# Side-chain edits to a nanobody against ketohydroxyglutarate aldolase

The starting design was a nanobody modelled with all three CDRs against an acidic helix of ketohydroxyglutarate aldolase from Cyanophyceae.

Target: MANVQVTVSVADDHLDRLLEVAEDLQEHGMKIDQVMDQVGIVTGSCPSGDLPALRRVPGVEHVESAQTFHLSPPHSKIQ

Starting nanobody: EVQLVESGGGLVQAGGSLRLSCAASGFWVAVATMGWYRQAPGKQRVVVASIDVNGTTDYPDSVKGRFTISRDNAKNTVYLQMNSLKPEDTAVYYCAHLVRITRRPDHWGQGTQVTVSS

Modelled complex:
């Protein structure tokens, strides 16, 4: 199963337990690269089939997956 | 895939010390609950140390004060320092990943033998 890059935002009311949210994400299939505690963001990758499970982890506000380009072709700007 | 590889076991005289290592791959010990278990011949596998993501440790009374669990997140490795060893500590020692909420192990290493001679 192919891995996709993901960015997970943690809800404000779970920021004091950010490492526990990150632990739960890892248990649900996320391979974590970074925990950015000042902004409540956890980044990494997961099998694409595990994305729905990440969204159900308590404390997760949002899960963005890397859209493989679309490509931007060489002229895309960073947004 | 999750892999846990224990090392550091061996034969030691009573009163001695050993440090076990558990090299983890496939997950990040910094955001995991980890434990050490042991299984003596004919006995159940039982927990002897655990550590959570916040660094909180727990030990049964039989080893409290003699065993210390720690981790080195840069090496993705968990340790068990065993001091004042007794013959009753003779067992195969296993590193385990514990599910956070249930604290039940879901992955084990192959184990490393510790033998304490009297």
């Amino acid at each position: 199963m192919a891995n996709v890059q993901v960015t997970v935002s943690v809800a404000d009311d779970h920021l004091d337990r950010l490492l526990e949210v990150a632990e739960d994400l890892q248990e649900h299939g996320m391979k974590i690269d970074q925990v950015m505690d000042q902004v409540g963001i956890v980044t990494g990758s997961c099998p694409s089939g595990d994305l729905p499970a990440l969204r159900r982890v308590p404390g997760v506000e949002h899960v963005e997956s890397a859209q493989t380009f679309h490509l931007s072709p060489p002229h895309s700007k960073i947004q | 895939e999750v892999q846990l590889v224990e090392s550091g076991g061996g034969l030691v005289q009573a009163g001695g010390s050993l440090r076990l290592s558990c090299a983890a791959s496939g997950f990040w010990v910094a955001v995991a609950t980890m434990g050490w278990y042991r299984q003596a011949p004919g006995k159940q596998r039982v927990v002897v140390a655990s550590i959570d993501v916040n660094g909180t440790t727990d030990y049964p009374d039989s080893v409290k004060g003699r065993f210390t669990i720690s981790r080195d997140n840069a090496k993705n490795t968990v340790y068990l320092q065993m001091n004042s060893l007794k013959p009753e500590d003779t067992a195969v020692y296993y590193c385990a990943h514990l599910v956070r909420i249930t604290r039940r192990p879901d992955h084990w290493g192959q184990g490393t033998q510790v033998t304490v001679s009297s």

All structures and binding changes here were computed, not measured. Numbering is sequential along each chain, not an antibody scheme.

In CDR1, Phe27, Trp28 and Val31 gathered around target Gln26, while Thr33 hydrogen-bonded to target Glu23. CDR2's Val53 and Asn54 met the helix near target Glu20. In CDR3, His97 lay against target Glu27, and Arg100 formed salt bridges with target Glu20 and Asp24. Each variant was compared with the baseline, the best design up to that point.

## Val31→Asp + Val99→Ile + Arg100→Tyr

Val31 rested on target Ala22 and Gln26, Val99 grazed target Glu27, and Arg100 supplied the salt bridges. This variant was expected to bind far less tightly than the baseline. No reliable pose emerged. Adding an acid and removing a positive charge plausibly suited the acidic helix poorly.

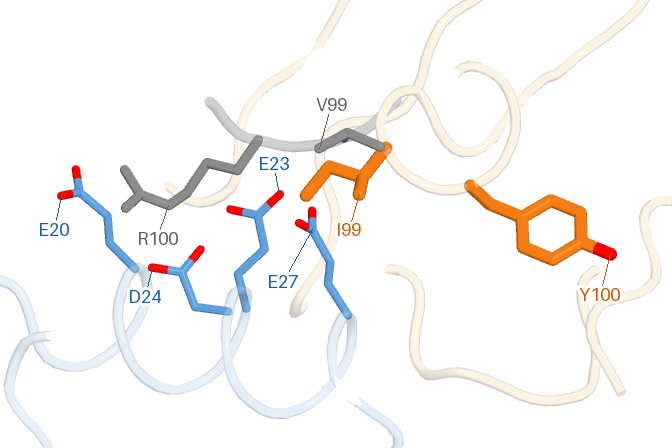
Arg100→Tyr and Val99→Ile overlaid on the baseline pose, with old side chains gray, new ones orange, and target Glu20, Glu23, Asp24 and Glu27 blue. Only one of the repeated predictions is pictured each time, with dashes for its possible hydrogen bonds; the discussion ignores those that don't recur across predictions.

## Phe27→Lys + Leu98→Ile + Arg100→Lys

Phe27 leaned on target Gln26, Leu98 skimmed target Glu23 and Glu27, and Arg100 paired with target Glu20 and Asp24. Predicted engagement waned sharply. The nanobody could not be placed confidently despite its added positive charge, suggesting that charge alone was insufficient.

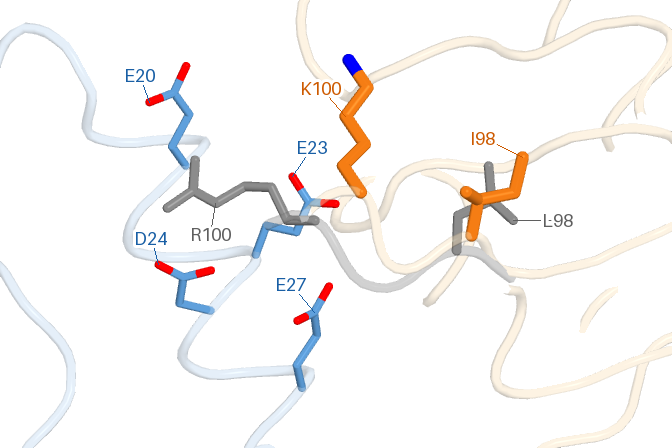
Arg100→Lys and Leu98→Ile on the baseline pose, with target Glu20, Glu23, Asp24 and Glu27.

## Val53→Gln

Val53 sat against target Leu19, Glu20 and Glu23. Under this edit, the modelled interface became far weaker, with no dependable pose. A longer, polar side chain probably matched the leucine and the glutamates' carbon stems less well.

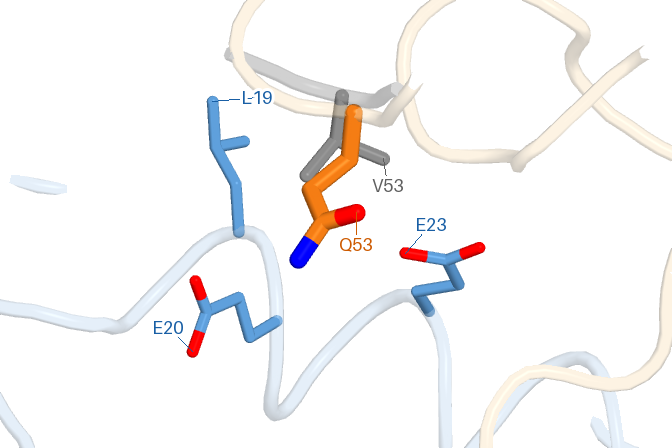
Val53→Gln on the baseline pose, with target Leu19, Glu20 and Glu23.

## Val31→Arg + Ala32→Asn + Val53→Ile

Val31 contacted target Ala22 and Gln26, Ala32 brushed target Glu23 and Gln26, and Val53 covered the patch around target Leu19. The variant was predicted to bind much less tightly. Its placement was uncertain, so contacts could not identify the responsible edit.

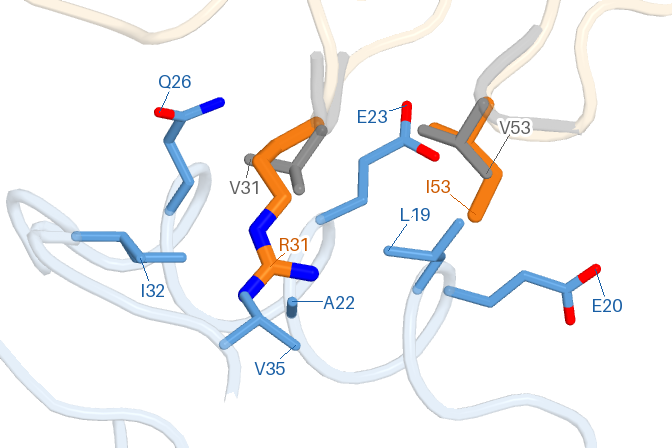
Val31→Arg and Val53→Ile on the baseline pose, with target Leu19, Ala22, Glu23 and Gln26.

## Val99→Leu

Val99 only grazed target Glu27. Computed engagement intensified, and Leu99 joined the baseline. Leucine touched that glutamate just as lightly, so the contacts did not explain the gain.

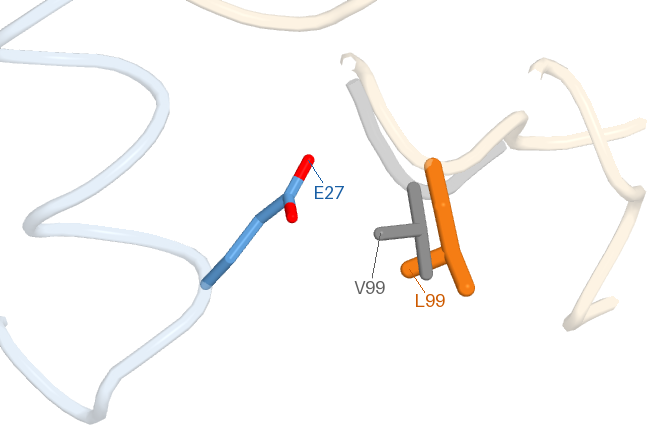
Val99→Leu beside target Glu27.

## Val31→Ala + Val53→Leu

Val31 lay on target Ala22 and Gln26, and Val53 on target Leu19, Glu20 and Glu23. With both edits, the predicted interface became far weaker and lacked a trustworthy pose. Trimming one side chain, lengthening the other, or both may have spoiled the fit.

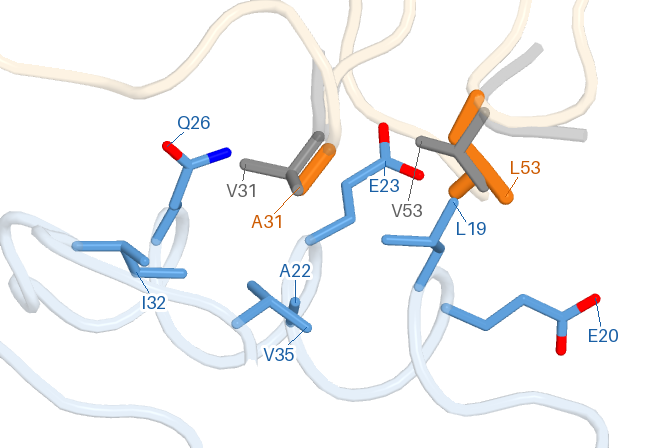
Val31→Ala and Val53→Leu with target Leu19, Glu20, Ala22, Glu23 and Gln26.

## Leu99→His

Leu99 made glancing contact with target Glu27. The histidine variant was expected to bind less tightly. Histidine kept that marginal contact, leaving the loss unexplained.

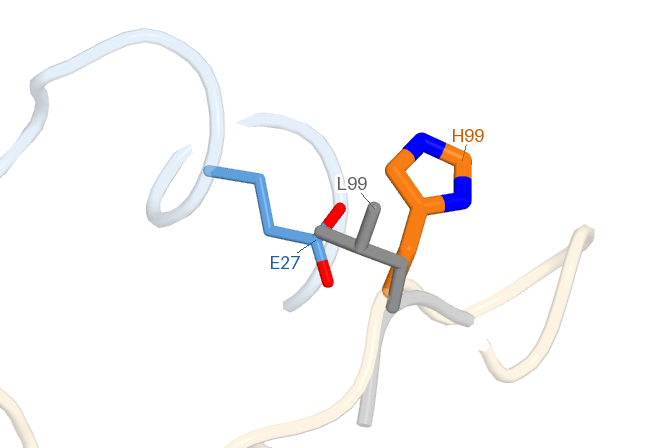
Leu99→His beside target Glu27.

## Leu99→Arg + Arg100→Lys

Leu99 brushed target Glu27, while Arg100 paired with target Glu20 and Asp24. Modelled engagement waned. Arg99 gained a salt bridge to target Glu27, and Lys100 kept the bridge to target Asp24 but not Glu20. The new pairing apparently could not offset the loss of leucine, of arginine's reach at 100, or of both.

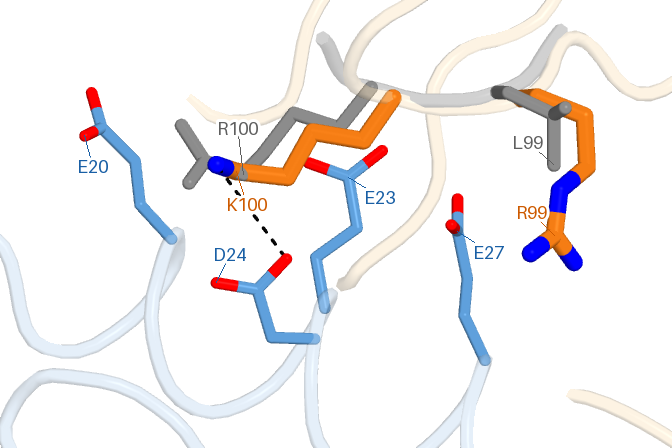
Leu99→Arg and Arg100→Lys with target Glu20, Glu23, Asp24 and Glu27.

## Thr33→Asn

Thr33 hydrogen-bonded to target Glu23 through both backbone and side chain. Under this edit, the computed interface became much weaker. Asn33 kept only the backbone bond, suggesting that threonine's hydroxyl reached the carboxylate at a geometry the amide could not reproduce.

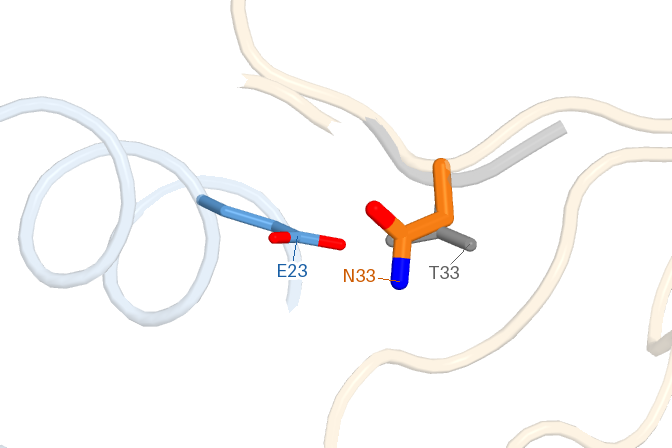
Thr33→Asn beside target Glu23.

## Trp28→Leu + Arg104→Glu

Trp28 made a backbone hydrogen bond to target Gln26 and rested on target Ile32 and Asp33. Arg104 had no consistent target contact. The variant was predicted to bind more tightly, and both edits were carried forward. Leu28 kept the hydrogen bond and the contact with target Ile32. The large ring therefore seemed dispensable, although the contacts did not reveal which edit helped.

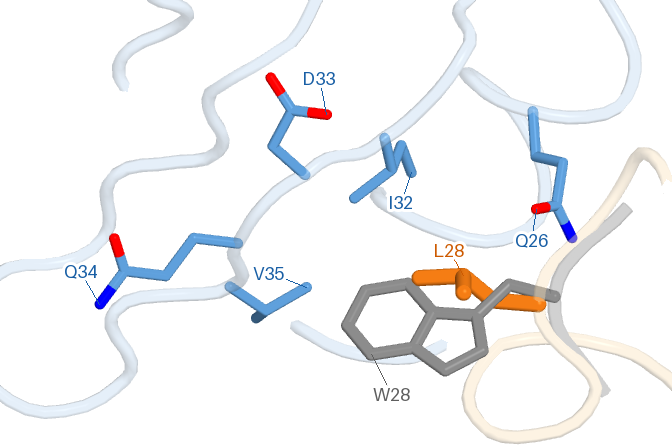
Trp28→Leu with target Gln26, Ile32 and Asp33.

## His97→Lys

In this baseline, His97 only skimmed target Glu27. Predicted engagement stayed about the same, and histidine was retained. Lys97 also hardly reached the glutamate, which may be why its charge added little.

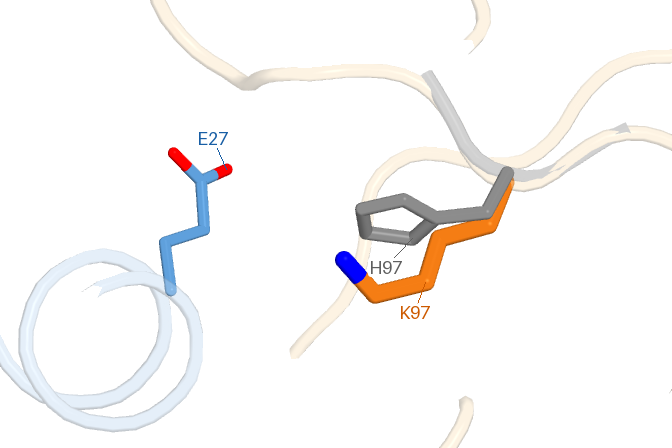
His97→Lys beside target Glu27.

## Phe27→Tyr + Val53→Tyr + Arg100→His

Phe27 contacted target Gln26, Val53 covered the patch around target Leu19, and Arg100 bridged target Glu20 and Asp24. Under these edits, the modelled interface became far weaker, with no convincing pose. Crowding at 53 and a shorter, mostly neutral side chain at 100 were both plausible causes.

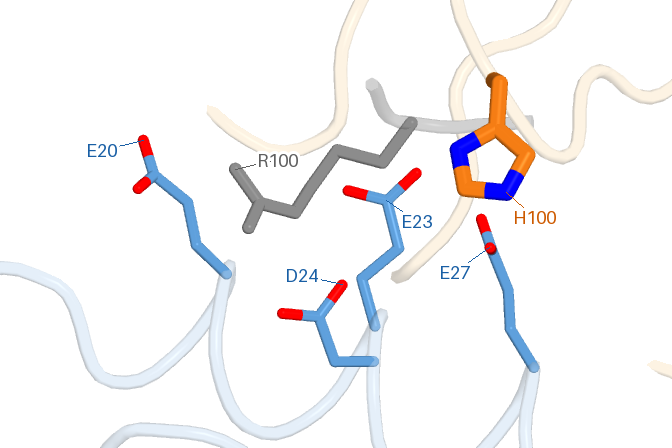
Arg100→His on the baseline pose, with target Glu20, Glu23, Asp24 and Glu27.

## Phe27→Asn + Thr33→Gly

Phe27 leaned on target Gln26, and Thr33 hydrogen-bonded to target Glu23. This variant was expected to bind far less tightly and could not be positioned reliably. Losing the hydroxyl may have hurt again, though the simultaneous loss of the aromatic ring confounded that reading.

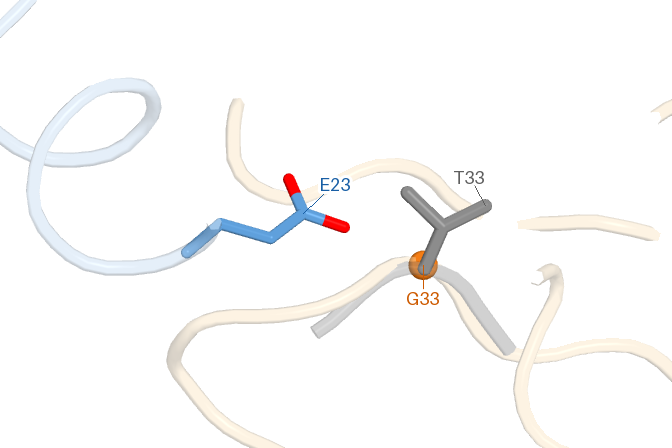
Thr33→Gly on the baseline pose, with target Glu23.

## Val31→Arg

Val31 touched target Ala22 and Gln26, with a backbone hydrogen bond to the latter. Computed engagement fell steeply, leaving no credible pose. Arginine may have brought its charge too near the nonpolar surface around target Ala22, Ile32 and Val35.

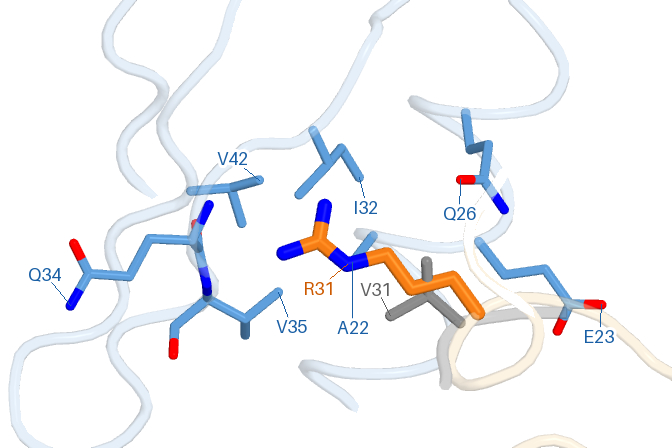
Val31→Arg on the baseline pose, with target Ala22, Gln26, Ile32 and Val35.

## Val31→Phe + Asn54→Arg + Ile101→Lys

Val31 rested on target Ala22 and Gln26, Asn54 hydrogen-bonded to target Glu20, and Ile101 had no lasting target contact. Under these edits, the predicted interface became stronger, and all three entered the baseline.

Phe31 kept the backbone bond to target Gln26 and spread across target Leu19, Ala22, Ile32 and Val35, a hydrophobic patch between helix and strand. Arg54 lay along target Leu19 and Glu20, formed a salt bridge with that glutamate, and hydrogen-bonded to the backbone of target Asp16. Meanwhile, Arg100 lost its own bridge to target Glu20, and Lys101 only grazed target Asp24 and Pro58. Fuller nonpolar packing and the new polar contacts were the likeliest contributors, but no edit was tested alone.

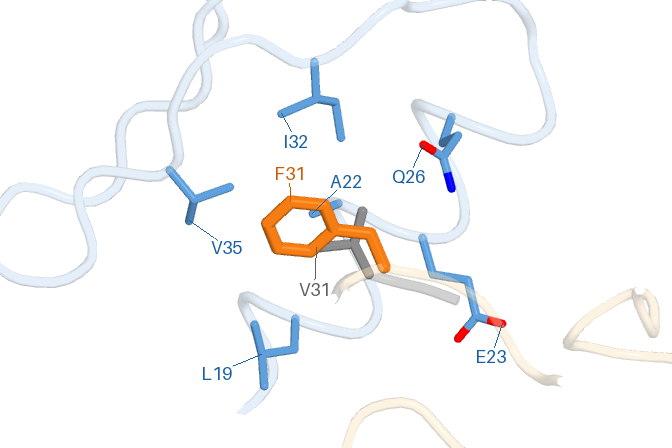
Val31→Phe with target Leu19, Ala22, Gln26, Ile32 and Val35.

## Thr33→Tyr

Thr33 still held target Glu23 through backbone and hydroxyl. The tyrosine variant was predicted to bind far less tightly, and its pose was unresolved. Tyrosine carries its hydroxyl at the far end of a bulky ring, probably too far out to substitute.

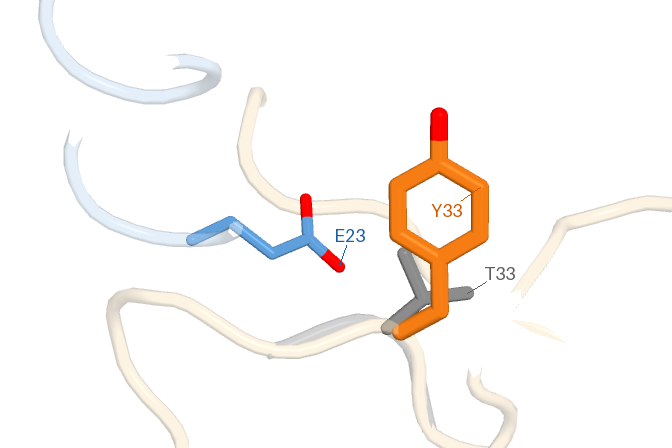
Thr33→Tyr on the baseline pose, with target Glu23.

## The final design and what this target wants

The best design carried Trp28→Leu + Val31→Phe + Asn54→Arg + Val99→Leu + Ile101→Lys + Arg104→Glu. It had a confidently modelled interface and was predicted to bind far better than the start.

Final nanobody: EVQLVESGGGLVQAGGSLRLSCAASGFLVAFATMGWYRQAPGKQRVVVASIDVRGTTDYPDSVKGRFTISRDNAKNTVYLQMNSLKPEDTAVYYCAHLLRKTREPDHWGQGTQVTVSS

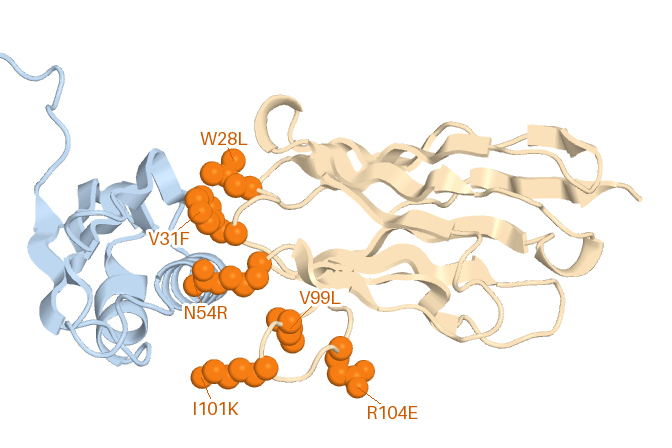
The whole final complex, with the target pale blue, the nanobody pale orange, and side chains that differ from the start as orange spheres.

The predictions favored covering the target's hydrophobic patch while pairing with the acids beside it. On the nanobody, that meant an aromatic ring at 31, a compact nonpolar valine at 53, and threonine at 33 for target Glu23. Arginines at 54 and 100 met target Glu20 and Asp24, respectively. Phe27 and backbone bonds from positions 28 and 31 held target Gln26, and leucine was preferred at 99 for unclear reasons.

The predictions disfavored arginine at 31, glutamine at 53, and the tested replacements of Thr33. Every variant that replaced Arg100 also fared worse, although always alongside other edits. Even against this acidic helix, added positive charge was no general remedy, and its placement appeared to matter more than its amount.